# Side-chain changes in a minibinder against a corrinoid adenosyltransferase

The surface covered by the binder is largely helical, bordered by short strands and loops, and it mixes exposed aromatic side chains with polar groups. It belongs to a corrinoid adenosyltransferase from Chloroflexota. None of the binders discussed here has been made or assayed, so all structures and binding effects are predictions.

Target sequence: MFKLYTKYGDNGQTGLLYGGRVSKDDIRCNAYGTVDEIISSLGLARSFSTSEEVNKYLRVIQVELFTVGSELATDVNMYETMKSNFKVIGQDNIDYLEKLLDYITPKLELPRSFVIPGSNSCSAAIDVSRSVARRAERLVVNMHEQNLLNNDLILVYLNRLADTLFALARYAEIDTGFDSLDKAKIDYDLGR

Starting binder, 63 residues: MSSREMLVENIIDLTDNLTEEEVEKLRKYLRKVDNELLFFIGFAVVVMGGKKAGKVFKQIIYQ

The binder's first helix lies along target G15, L17 and Y18 and reaches T81 to F86. Its third helix runs from target F86 past S70 and F66 to Y32. Each mutant carries one change to the current lead, which is initially the starting binder.

## 1. Mutant N35->H

Binder N35, in the third helix, hydrogen-bonds to the backbone of target N85 and rests against F86. If it becomes histidine, binding is likely to be much poorer. The mutant cannot be placed reliably on the target, perhaps because the bulkier ring does not fit where the amide sat.

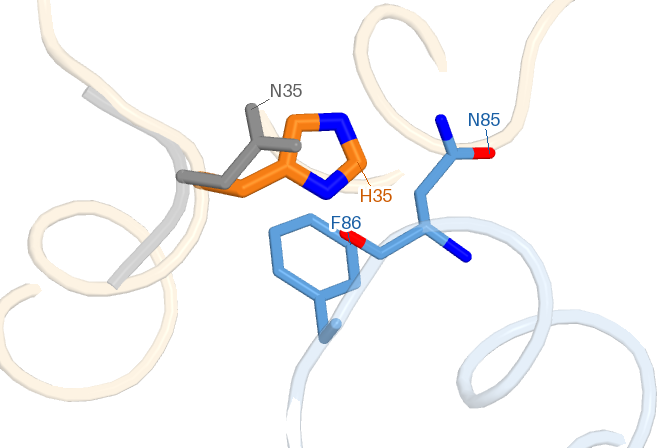
N35->H laid onto the earlier design's pose near target N85 and F86, with the old side chain gray, the new one orange and target residues blue. These views use one predicted model apiece and draw its polar contacts as dashes; only those that persist from model to model count as bonds in the text.

## 2. Mutant G42->E

Binder G42, also in the third helix, only grazes target L17. According to the prediction, glutamate here makes the binder far worse at holding the target. No dependable complex emerges. A long, charged side chain may find too little room beside the leucine.

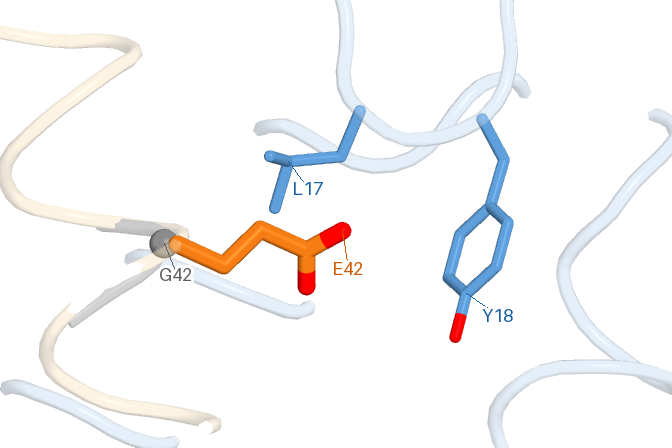
G42->E, with target L17 and Y18.

## 3. Mutant D16->L

Binder D16 sits in a loop, in marginal contact with target Y8. The computed verdict on D16->L is essentially unchanged binding. Leucine settles against target Y5 and T6, but these peripheral contacts seem to add little, and the change is not kept.

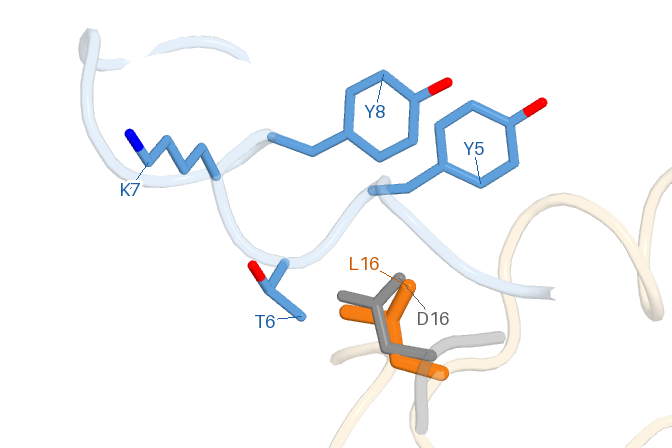
D16->L, with target Y5, T6, K7 and Y8.

## 4. Mutant M6->Y

Binder M6, in the first helix, lies against target Y18. Compared with the current lead, the tyrosine mutant shows a loss of predicted affinity. Its position on the target is uncertain. A broad, rigid ring may adapt to Y18 less easily than a flexible chain.

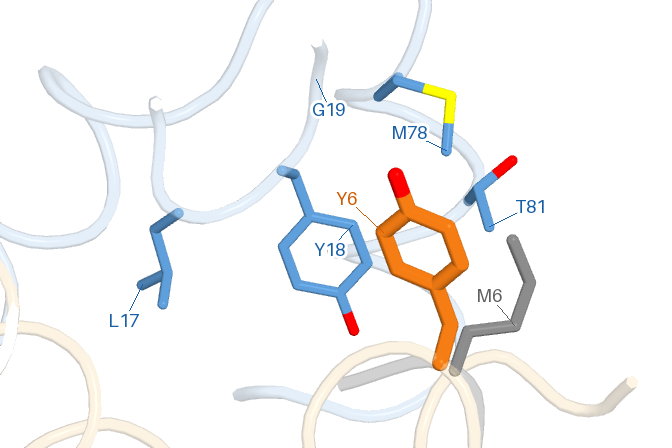
M6->Y, with target L17, Y18, G19, M78 and T81.

## 5. Mutant F40->H

Binder F40, in the third helix, touches target V63, F66 and T67. With histidine in its place, modelled binding improves. The new ring gives up V63, retains F66 and T67, and forms a hydrogen bond to T67. It probably suits this mixed patch because it offers both a flat face and a partner for the threonine hydroxyl. This mutant becomes the current lead.

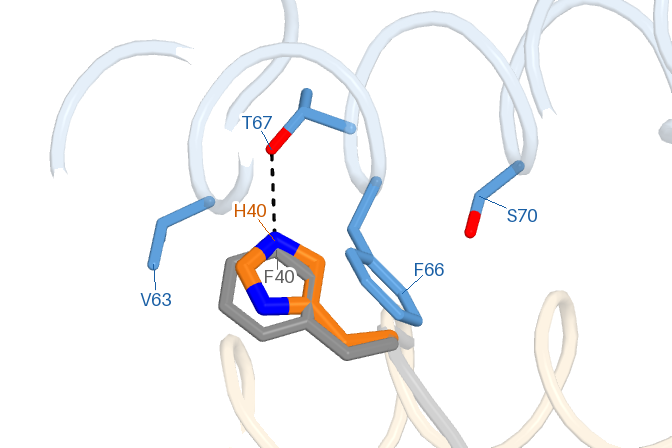
F40->H, with target V63, F66, T67 and S70.

## 6. Mutant N35->D

Binder N35, which bonds to the backbone of target N85 and touches F86, is now replaced by aspartate. With this change, binding is likely to be better. D35 stays against F86 and bonds to the side chain of N85. Nearby, binder S3 exchanges its bonds to target S84 and N85 for an additional one to Y18, while binder R4 shifts from target F86 to N85.

Unlike histidine, aspartate preserves the size of asparagine, and its carboxylate is a good hydrogen-bond acceptor, which may explain the gain. The change joins H40 in the current lead.

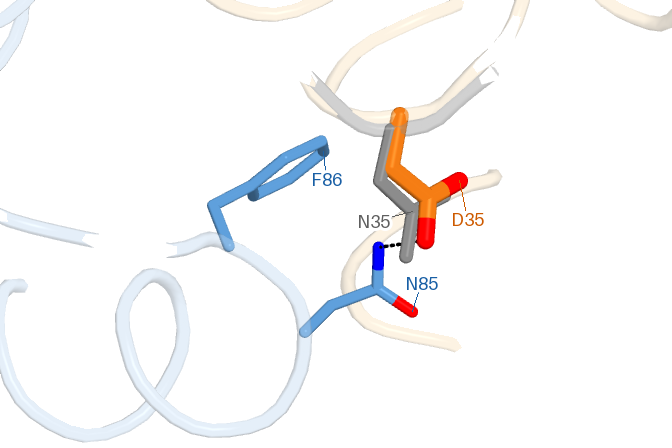
N35->D, with target N85 and F86.

## 7. Mutant G42->P

Proline replaces binder G42, which just brushes target L17. The prediction is that this makes the binder much worse at holding the target. No reliable binding arrangement is found. Proline adds bulk and lacks the backbone hydrogen-bond donor a helix needs, so it may both crowd and distort the third helix.

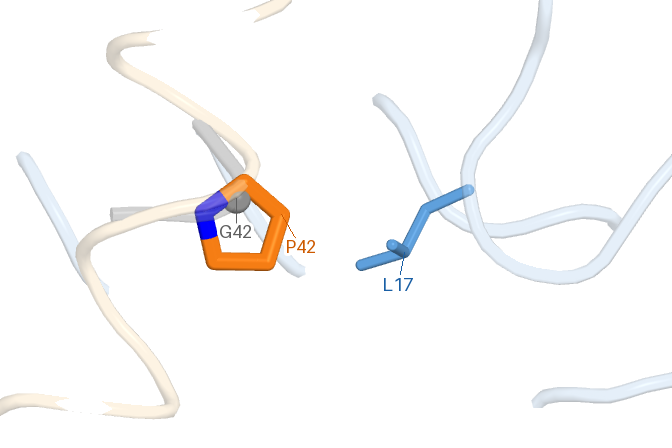
G42->P, with target L17.

## 8. Mutant N10->S

Binder N10, in the first helix, contacts target L17 and Y18 and hydrogen-bonds to the Y18 backbone. The predicted verdict on N10->S is improved binding. Serine keeps the bond but loses the packing. Elsewhere, binder R4 regains target F86, binder V46 reaches target A73, and binder K51 meets target T6. The shorter side chain may let the helices seat more favorably. S10 is carried forward with D35 and H40.

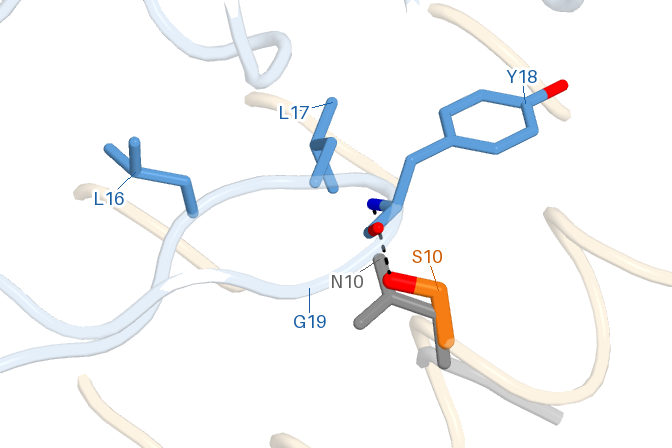
N10->S, with target L16, L17, Y18 and G19.

## 9. Mutant M6->Q

Glutamine replaces binder M6, the neighbor of target Y18. Relative to the current lead, this mutant shows no appreciable change in computed affinity. Q6 also lies against Y18. Taken with the tyrosine result, this suggests that a slender, flexible shape matters more here than hydrophobicity. Methionine stays.

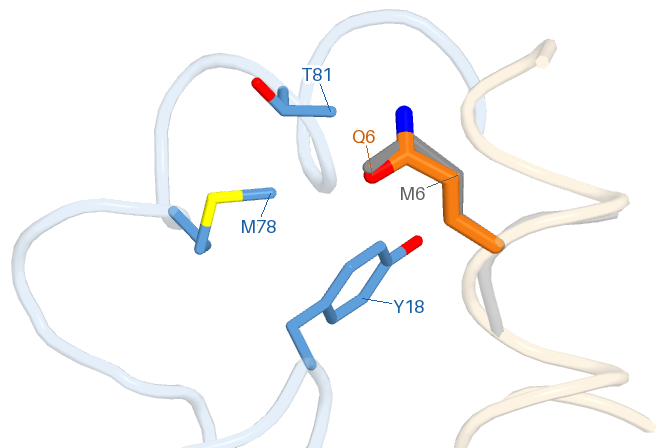
M6->Q, with target Y18, M78 and T81.

## 10. Mutant G42->I

Binder G42, at the fringe of target L17, becomes isoleucine. Modelled binding worsens sharply. I42 does press against L17, but binder D35 loses its bond to target N85. Binder R4 also leaves that residue, and binder S3 trades a bond to target Y18 for one to N85. Charged, cyclic and hydrophobic replacements all fare badly, suggesting that glycine's small size lets this helix approach closely.

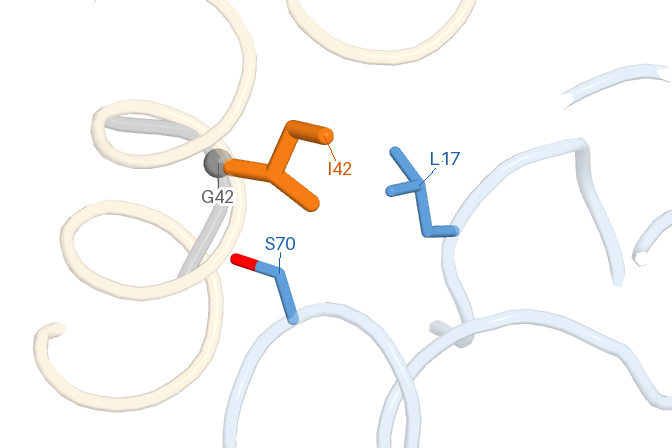
G42->I, with target L17 and S70.

## 11. Mutant F43->P

Binder F43, in the third helix, sits among target Y32, D36, F66, G69 and S70. If proline takes its place, binding is expected to be far poorer. The mutant has no well-defined position on the target. The change removes a central aromatic ring and probably disrupts the helix as well.

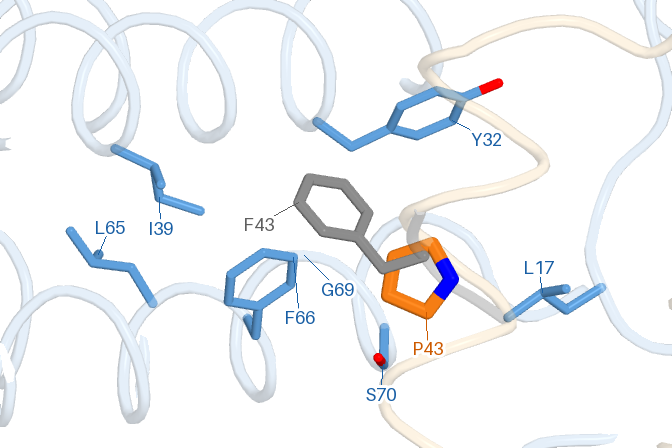
F43->P, with target L17, Y32, I39, L65, F66, G69 and S70.

## 12. Mutant F43->A

Alanine replaces binder F43, whose ring spans from target Y32 and D36 to F66, G69 and S70. According to the prediction, this weakens the binder's hold. A43 still touches F66, G69 and S70, and its backbone bonds to S70, but it no longer reaches Y32 or D36. Binder K51 also loses target T6. Alanine suits a helix, so an underfilled pocket is the likely cause.

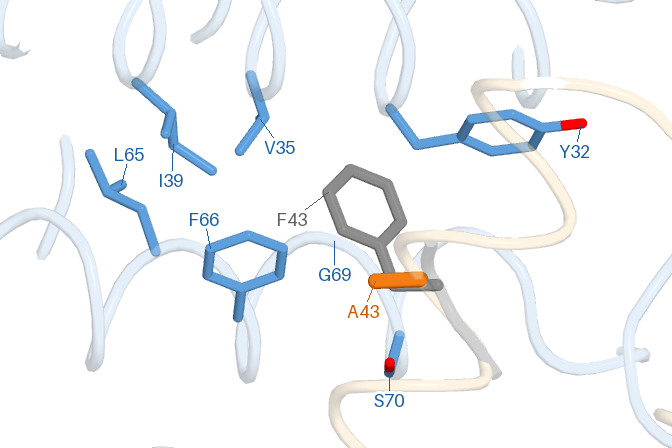
F43->A, with target Y32, V35, I39, L65, F66, G69 and S70.

## 13. Mutant F43->W

Binder F43 is changed to tryptophan in the same pocket between target Y32 and F66. The computed verdict is reduced binding. W43 keeps the phenylalanine's contacts, adds target V35 and I39, and bonds to the G69 backbone. However, binder V46 loses target A73, and binder K51 loses target T6. The larger ring may displace its neighbors, implying a pocket best matched to phenylalanine.

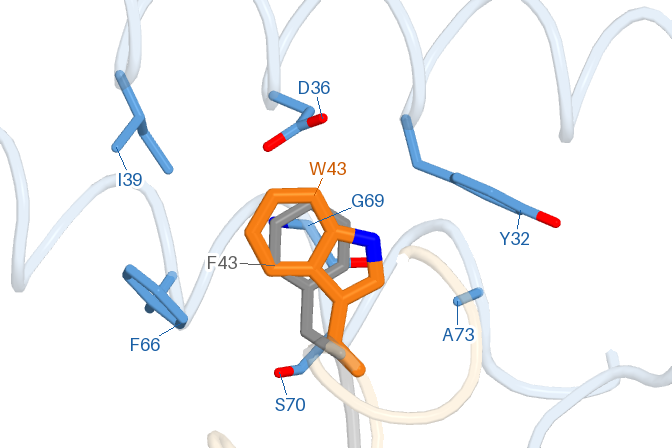
F43->W, with target Y32, D36, I39, F66, G69, S70 and A73.

## 14. Mutant K51->A

Binder K51, in the fourth helix, leans on target T6. In comparison to the current lead, the alanine mutant has about the same predicted affinity. A51 touches target L4 and Y5 instead, so this edge of the interface appears to accept alternative contacts. Lysine is retained.

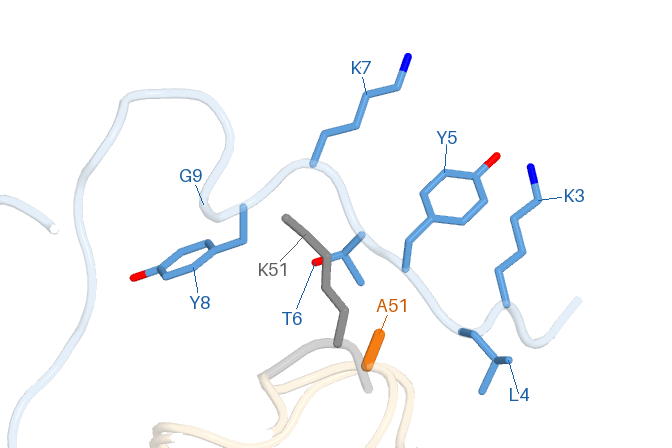
K51->A, with target residues K3 through G9.

## 15. Mutant K52->R

Binder K52, also in the fourth helix, has no persistent contact with the target. With arginine here, modelled binding holds. R52 likewise stays clear of the target and preserves the positive charge. Binder K51 loses target T6 at no evident cost. The change is not adopted.

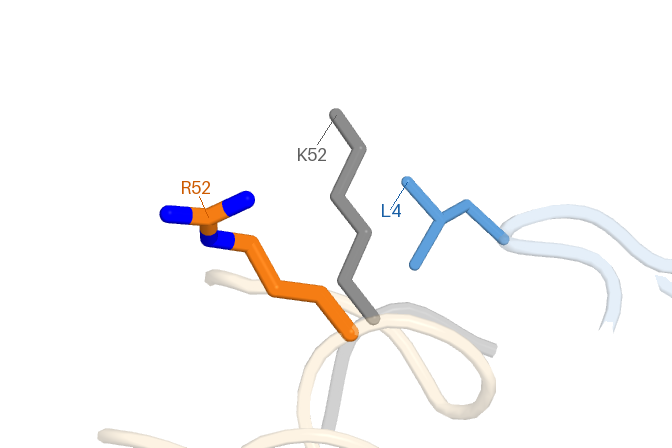
K52->R, with target L4.

## The resulting binder

The best design combines N10->S, N35->D and F40->H. Its interface is modelled with confidence, and it is predicted to bind far better than the starting binder.

Final sequence: MSSREMLVESIIDLTDNLTEEEVEKLRKYLRKVDDELLFHIGFAVVVMGGKKAGKVFKQIIYQ

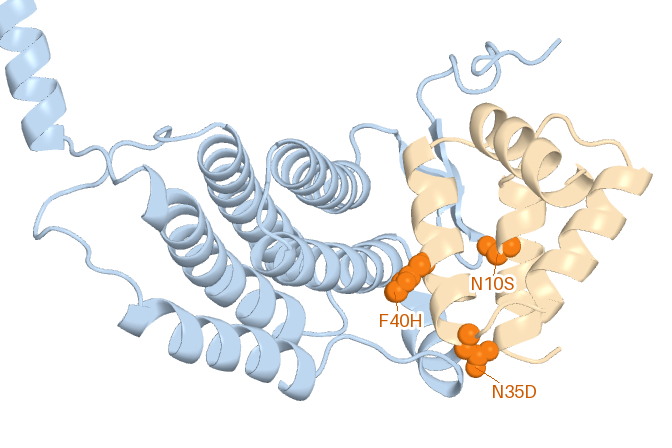
The final complex, with the target pale blue, the binder pale orange and the side chains that differ from the start as orange spheres.

## What the target wants from a binder

The predictions favor an intact third helix with phenylalanine at binder position 43, between target Y32 and F66, and glycine at 42, beside target L17. Binder L38, F39, V46 and V47 complete this hydrophobic face, while S3 and L7 in the first helix engage target Y18, although none of these was varied.

Around that core, the favored side chains are compact hydrogen-bonding ones: histidine at binder position 40 for target T67, aspartate at 35 for target N85, and serine at 10 for the backbone of target Y18. Binder position 6 accepts flexible methionine or glutamine, and positions 16, 51 and 52 tolerate the changes tried.

The predictions argue against proline in the third helix, added bulk at 42, a smaller or larger residue at 43, histidine at 35 and tyrosine at 6. On this surface, extra contacts appear to help only when the rest of the interface stays in place.